# A minibinder at the surface of a HEPN domain-containing protein

The target is a HEPN domain-containing protein from Flavobacteriaceae.

Target sequence: MSKIIQPKDIYKQALAFEKCAKILHEQYDFWDNSTKIGGFMNEALSVELYLKAILLFEKNEIKRTHHFDELFKLLSEESQNEIISLFNNSIDNKKEQEKSLLESIYNSEFTSELIEILPHYKNLFVDVRYKFENKPIYPIIYLSEIRESLKKRCNNLGIL

Starting binder sequence: MNVLELARKSPAEVRAFLKEGADFLKEEDPSVDAEAFKKAVEEAPDDSYEILKAFAKVLHAQGQLGNVIYGFQR

The predicted pose of the binder on its target:
């Protein structure tokens, strides 16, 4: 008899990638950013798996896509609205000031709207692996807030 | 340390850190004009945000932002 995958199984794996990301982010040298890239890859995997845990819980579906915006759109309206609310509440004045500094550094404007951010990050896991191709990537400024908002939705749904 | 933690340090600390960064960039890419970075950092107003912005302008001018982009992330 095949093992039935439970939402908590996916959630535990998302937690493991989150832990890996935190370790790698703590180890990077500001000018030598090789471990920072690994941190972003693990954090992207964590975000993807939190989305998939919610989807499995609500819809009894497992999708193979890495696209955050596709996975998010498949969630219930209740989950989408709560995640947006949690994300918006996680962005305080300090983070808005930090966004303004980053906009000055990158000479570009960034959105703070979750729905507008997700398409930019939709294939983040793949995109960060190929830095040596020198392709432009969207600045990664709210990834941890996205991850924490998804994690909190998992907890509020009772995904243990 | 990320760029936001750097921005909270004193202007003197930020100037010193970024001047060392200019030497690192030159070592990684000999086409870099490290003195342009150091001049911009020294001439910037005595405010950590302004010093960082001045450094970033030279990154743009010399096409170096892509080489350090992950250092300027959260």
């Amino acid at each position: 008899m095949s093992k039935i995958i439970q939402p908590k199984d996916i959630y535990k794996q998302a937690l493991a990638f989150e832990k890996c990301a935190k370790i790698l982010h703590e180890q990077y040298d500001f000018w030598d950013n090789s471990t920072k890239i690994g941190g972003f890859m693990n954090e992207a995997l964590s975000v993807e798996l939190y989305l998939k845990a919610i989807l499995l819980f609500e819809k009894n579906e497992i999708k193979r896509t890495h696209h955050f915006d596709e996975l998010f759109k498949l969630l219930s309206e209740e989950s989408q609205n709560e995640i947006i609310s949690l994300f918006n509440n996680s962005i305080d004045n300090k983070k808005e000031q930090e966004k303004s500094l980053l906009e000055s550094i990158y000479n570009s404007e960034f959105t703070s709207e979750l729905i507008e951010i997700l398409p930019h990050y939709k294939n983040l896991f793949v995109d960060v692996r190929y830095k040596f191709e020198n392709k432009p990537i969207y600045p990664i400024i709210y990834l941890s807030e996205i991850r924490e908002s998804l994690k909190k939705r998992c907890n509020n749904l009772g995904i243990l | 340390m990320n760029v936001l933690e750097l921005a909270r340090k004193s202007p003197a600390e930020v100037r010193a850190f970024l001047k060392e960064g200019a030497d690192f960039l030159k070592e990684e890419d000999p086409s870099v004009d490290a003195e342009a970075f150091k001049k911009a950092v020294e001439e910037a107003p005595d405010d950590s945000y302004e010093i960082l912005k001045a450094f970033a302008k030279v990154l743009h001018a010399q096409g170096q932002l892509g080489n350090v982009i992950y250092g300027f992330q959260r």

All structures and changes in binding described here come from prediction, not from measurement.

## The contacts along binder helices 4 and 5

The first design mutates the binder from M to Q at position 1 and from H to M at position 60, a pair predicted to be neutral. Position 1 only grazes the target either way. M60 gives up the histidine's hydrogen bond to the backbone of target I105 and its contact with Y106, and rests against I105 instead. Nonpolar contact may make up for the lost bond. The starting sequence remains the template, the best design so far, on which the next mutations are made.

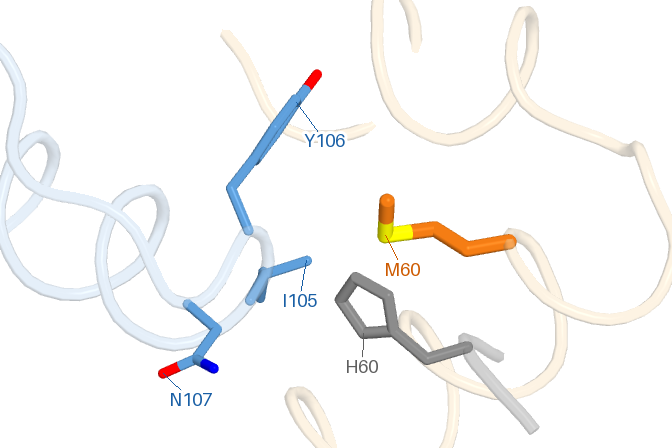
H to M at position 60 beside target I105 and Y106, with the old side chain gray, the new one orange and target residues blue. Here and below, any dashes link polar atoms that lie close in one sampled model; the text follows the consensus of the predictions, so the two can differ.

With K to Y at position 53 and N to Q at position 67, the binder ranks far lower. In the template, K53 lies against target S104, while N67 has no steady partner. The variant has no reliable placement on the target, so contacts cannot explain the loss, and both mutations are dropped.

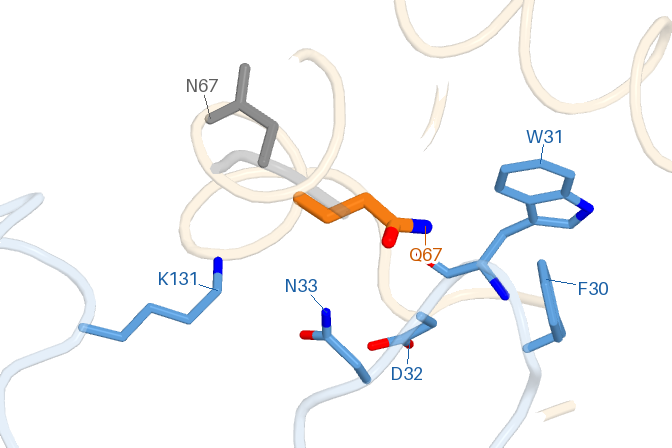
N to Q at position 67, overlaid on the earlier pose near target N33 and K131.

Changing I to L at position 69 and F to H at position 72 is predicted to weaken binding. Both original residues hydrogen-bond to target Y106 through their backbones, and F72 also touches target F30 and I105. The new binding geometry is uncertain, but a smaller, more polar histidine plausibly suits these greasy neighbors less well.

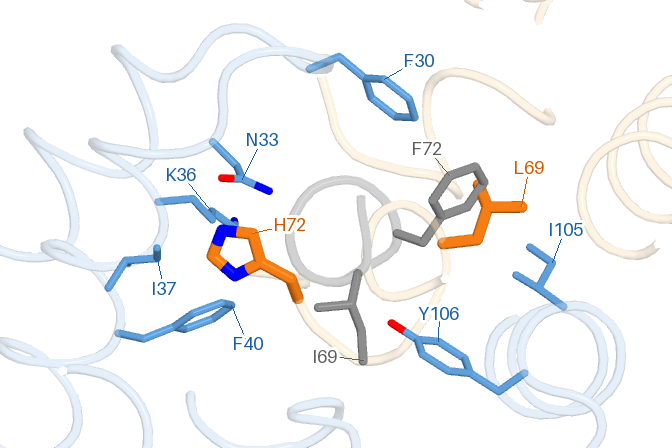
F to H at position 72 and I to L at position 69, overlaid on the earlier pose near target F30, I105 and Y106.

The next design, L to S at position 6 with L to E at position 52, is expected to be a much weaker binder. The leucines cover target F30 and L101, respectively. No dependable arrangement emerges for the variant. A hydroxyl and a carboxylate are probably poor partners for these nonpolar groups, since both are costly to remove from water.

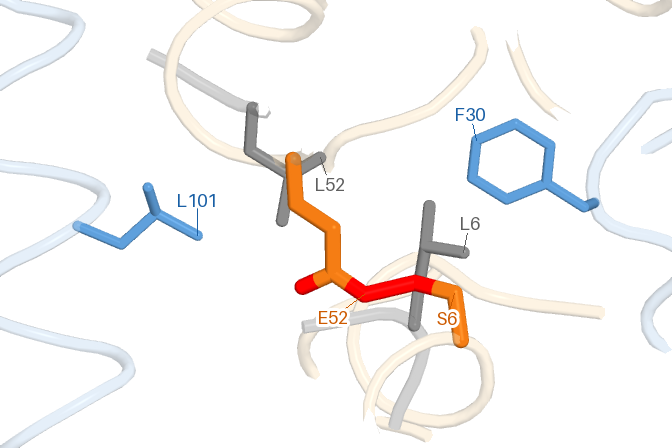
L to S at position 6 and L to E at position 52, with target F30 and L101.

## The aromatic patch and the neighboring target helix

G to A at position 66 together with F to W at position 72 is predicted to strengthen binding. W72 keeps the contacts with target F30 and I105, reaches W31 as well, and hydrogen-bonds to the backbone of F30, which phenylalanine's ring cannot do. Position 66, formerly just brushing target K131, now makes a backbone hydrogen bond to target N33, and alanine may also steady helix 5. Either mutation could contribute, and although binder R8 loses its salt bridge to target E98, this design becomes the template.

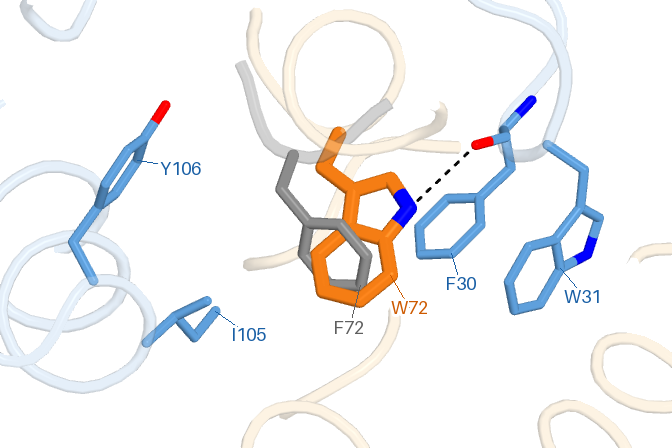
F to W at position 72, with target F30, W31, I105 and Y106.

Mutating A to S at position 7 and G to Y at position 21 proves far inferior by the score. S7 loses a faint contact with target L101. Y21 reaches target F30 and W31, but binder L18 and F55 come away from W31. A large ring in place of glycine may displace packing that already serves this patch.

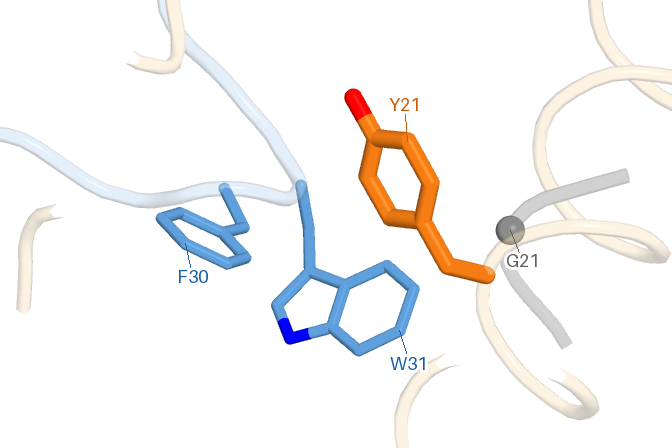
G to Y at position 21, with target F30 and W31.

A design carrying L to Y at position 4 and A to S at position 66 ranks lower. L4 lies along target K94 and Q97, whereas Y4 contacts E98 instead. S66 keeps the backbone bond to target N33, but binder L52 leaves target L101 and binder H60 loses its bond to target I105. These distant losses suggest a subtle reseating of the binder, which neither mutation can be singled out for.

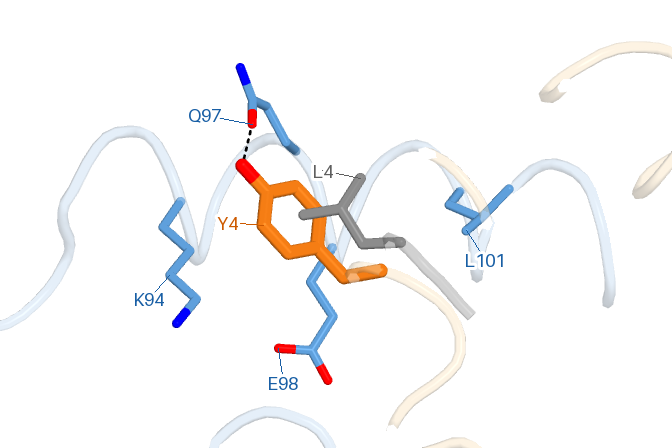
L to Y at position 4, with target K94, Q97, E98 and L101.

The combination of Y to N at position 49 and K to Y at position 53 is predicted to be beneficial. N49 largely lets go of target L101, but Y53 spreads across L101, S104 and I105, where lysine only skimmed S104. Binder A7 also settles against L101. An aromatic ring seems well placed to cover this nonpolar helix face, and both mutations enter the template. The earlier poor result with Y53 may therefore reflect the accompanying Q67 or the different background.

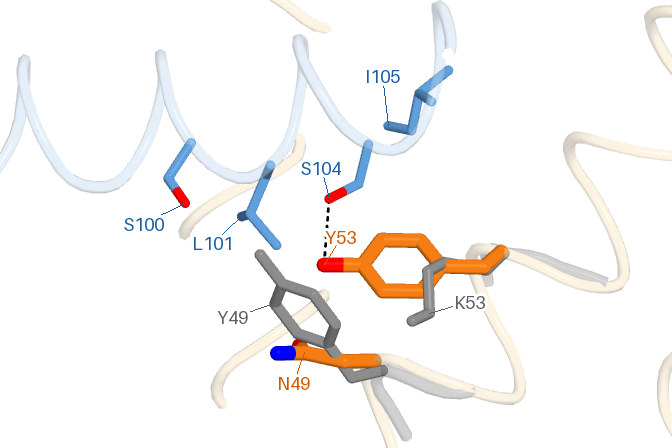
K to Y at position 53 and Y to N at position 49, with target L101, S104 and I105.

Next come N to Y at position 2 and I to F at position 69, which give a binder expected to be weaker. Y2 rests on target Y28, which asparagine hardly reached, and F69 extends beyond target Y106 to L102, F110 and P139. However, binder W72 loses its hydrogen bond to target F30, and binder R74 its backbone bond to target E98. The added bulk may come at the expense of neighboring geometry.

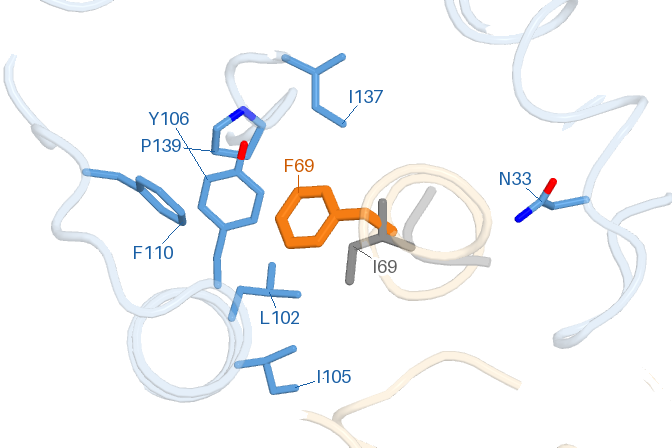
I to F at position 69, with target L102, Y106, F110 and P139.

Reverting Y to K at position 53 and A to G at position 66 is predicted to weaken binding sharply. K53 retains only target S104, giving up L101 and I105, and G66 no longer bonds to target N33. Since N49 and W72 are still present, at least one of the reverted residues appears to matter in this template.

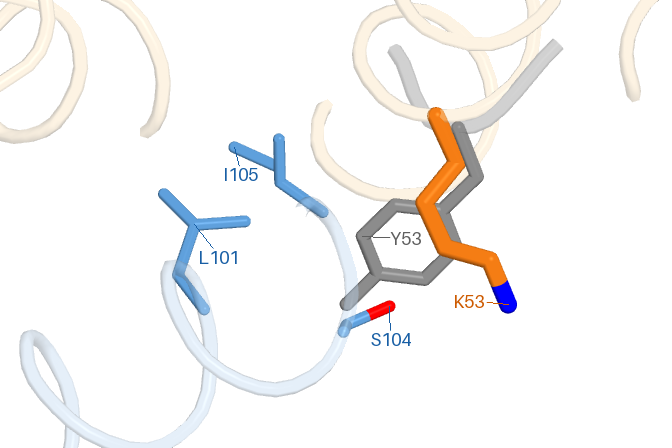
Y to K at position 53, with target L101, S104 and I105.

## The binder's C-terminal segment and its surroundings

The design with F to M at position 17 and I to V at position 69 ranks far lower. M17 still touches target F30, but trades the ring's packing against W31 for a backbone hydrogen bond. V69 still meets target Y106. Binder W72 again loses its bond to F30, and the two smaller side chains may support the aromatic cluster less firmly.

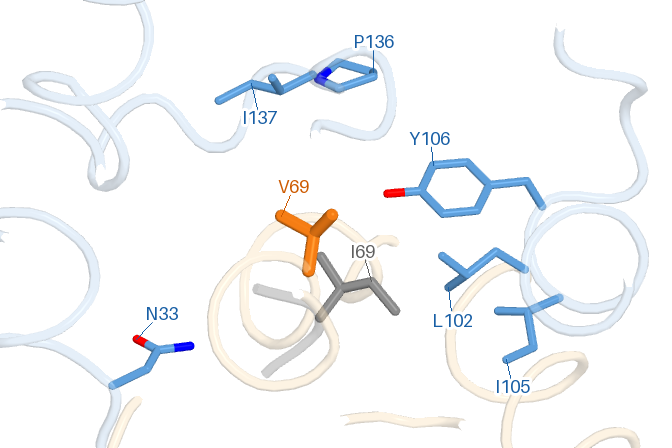
I to V at position 69, with target L102, I105 and Y106.

A to L at position 66, paired with R to S at position 74, is predicted to be strongly deleterious. In the template, R74 forms salt bridges with target D92 and E98 and lies along K94 and K95. Serine has neither that charge nor that reach, and leucine may crowd the site where A66 bonds to target N33. Both explanations are tentative, because the variant cannot be positioned with confidence.

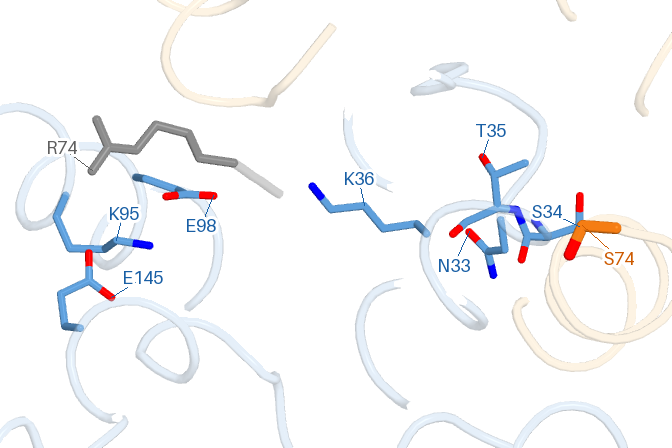
R to S at position 74, overlaid on the earlier pose near target K95, E98 and E145.

After L to Y at position 18 and W to L at position 72, the binder is expected to be much weaker. Both original residues contact target W31, and the variant finds no convincing fit. Leucine lacks the broad ring and hydrogen-bond donor of W72, while tyrosine may be too large for the place of L18.

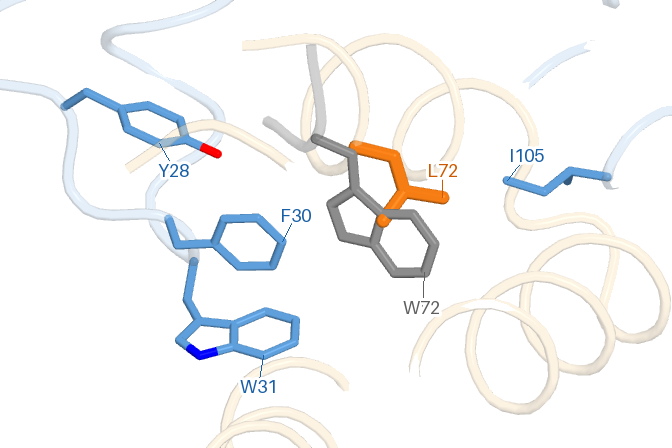
W to L at position 72, with target F30, W31 and I105.

Combining I to F at position 69 with Y to Q at position 70 is far inferior by the score. F69 adds target I137 and I140 to its contact with Y106. Q70 touches target N33 and F40, but loses the tyrosine's packing on K131 and I140 and its backbone bond to N33. As with the previous F69 design, binder W72 loses its hydrogen bond. The larger drop here hints that position 70 benefits from a ring, though the comparison also differs at position 2.

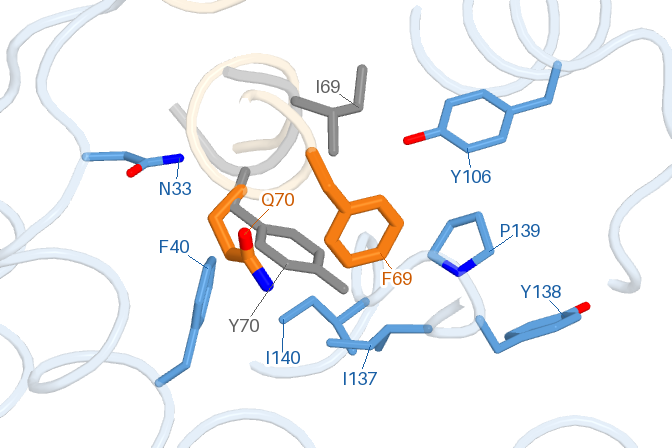
Y to Q at position 70 and I to F at position 69, with target N33, F40, Y106 and I140.

A to Y at position 66 with W to L at position 72 is predicted to weaken binding greatly. The binder shifts on the target, and neither new residue holds a steady contact. The bonds to target N33 and F30 disappear, and even binder L4 and A7 lose their partners. Positions 66 and 72 may thus help set the orientation of the whole binder.

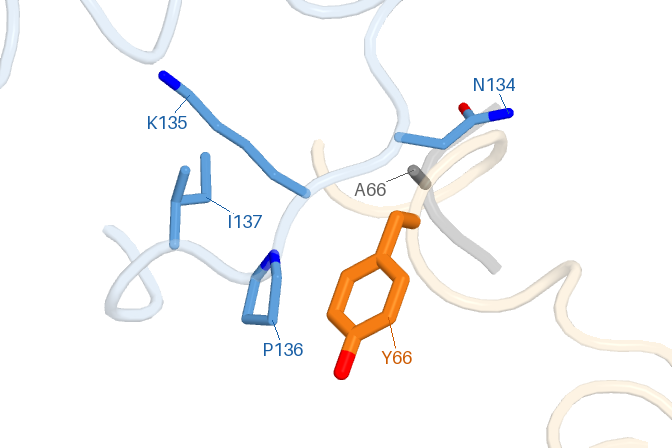
A to Y at position 66, with target N134, K135, P136 and I137.

The pairing of G to F at position 21 and A to Q at position 66 ranks far lower. G21 sits at the fringe of target W31 and A66 bonds to target N33, but the variant's contacts cannot be read reliably. Every enlargement of G21 or A66 so far belongs to a lower-ranked design, which suggests limited room, although none is tested alone.

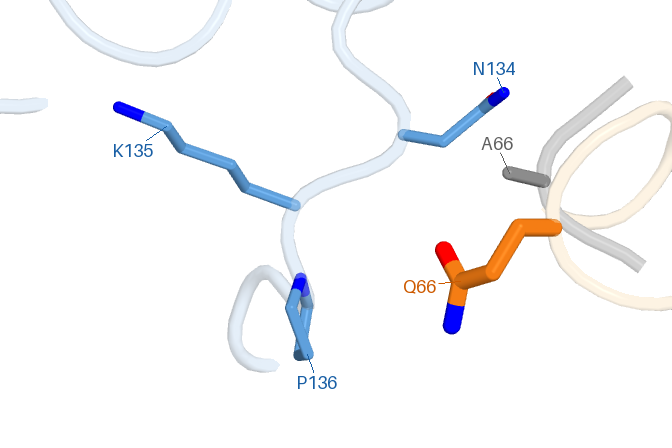
A to Q at position 66, with target N134, K135 and P136.

## The edges of the nonpolar surface

Introducing R to M at position 8 and L to M at position 65 is predicted to be deleterious. M8 removes a positive charge near target K94, but only brushes Q97. M65 makes glancing contact with target I105 and Y106, where leucine sat against Y106. Any relief of repulsion seems too small to offset the looser packing.

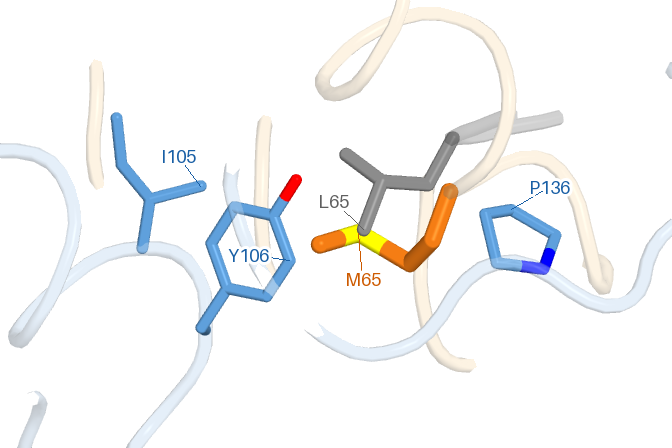
L to M at position 65, with target I105, Y106 and P136.

With F to K at position 24 and L to I at position 52, the design is expected to be a stronger binder. K24 lies against target W31, as the phenylalanine did, and I52 keeps the leucine's contact with target I105. Lysine can lay its hydrocarbon stem on a ring while its charge stays in water, but the unchanged partners do not explain the gain. Both mutations pass into the template.

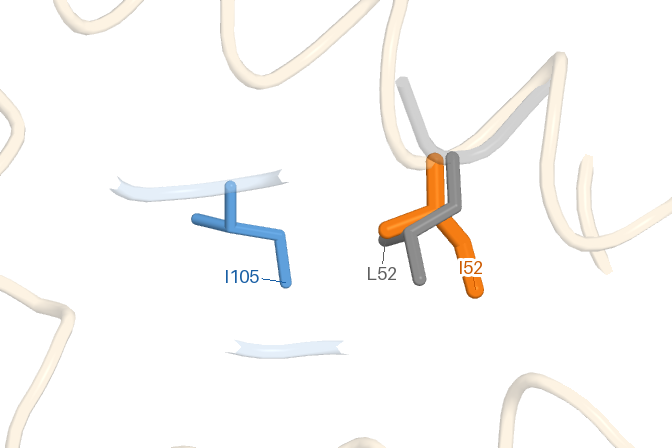
L to I at position 52, with target I105.

Mutating L to I at position 6 and N to Q at position 67 gives a design that ranks far lower. I6 still contacts target F30. Q67 keeps the backbone bond to target N33 and adds a hydrogen bond to N134, yet binder A66 and Y70 lose their own bonds to N33. Both Q67 designs fare poorly, so the longer side chain may disturb the seating of helix 5, though it is never isolated.

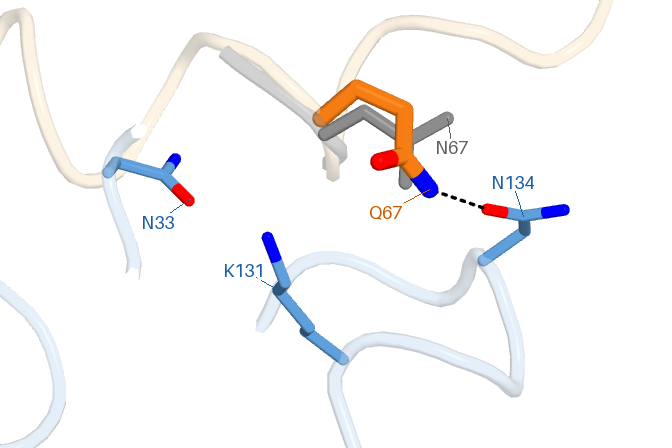
N to Q at position 67, with target N33, K131 and N134.

## The interface as a whole

The best design overall carries K24, N49, I52, Y53, A66 and W72. It ranks far higher than the starting binder, and its interface is predicted with confidence.

Final binder sequence: MNVLELARKSPAEVRAFLKEGADKLKEEDPSVDAEAFKKAVEEAPDDSNEIIYAFAKVLHAQGQLANVIYGWQR

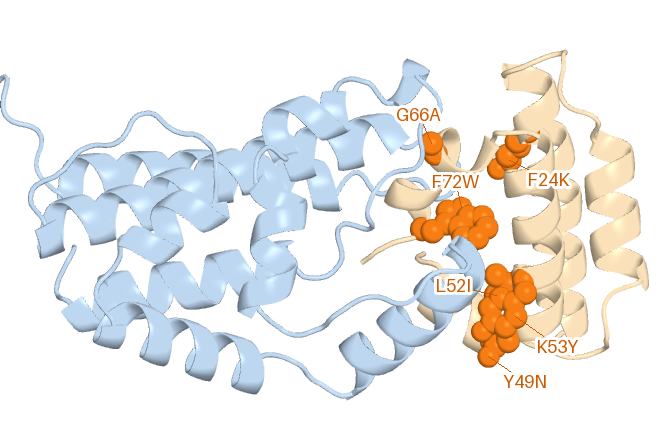
The final complex, with the target pale blue, the binder pale orange and side chains that differ from the start as orange spheres.

The predictions favor close nonpolar coverage of two target patches. Target F30 and W31 are met by binder L6, F17, L18 and F55, while target L101, I105 and Y106 are met by I52, Y53 and I69. Tryptophan at position 72 bridges the patches and adds a hydrogen bond, and a ring at position 53 covers the helix face. Lysine is tolerated at position 24.

In and just beyond helix 5, the predictions favor alanine at 66, asparagine at 67 and tyrosine at 70, all with backbone bonds to target N33, and a long, positive arginine at 74 near target E98. They disfavor designs with bulk at 21 or 66, polar replacements at 6 and 52, smaller residues at 72, or substitutes for I69. Because the mutations come in pairs, these preferences remain inferences, but added contacts repeatedly fail to raise the ranking when existing packing and hydrogen bonds are lost.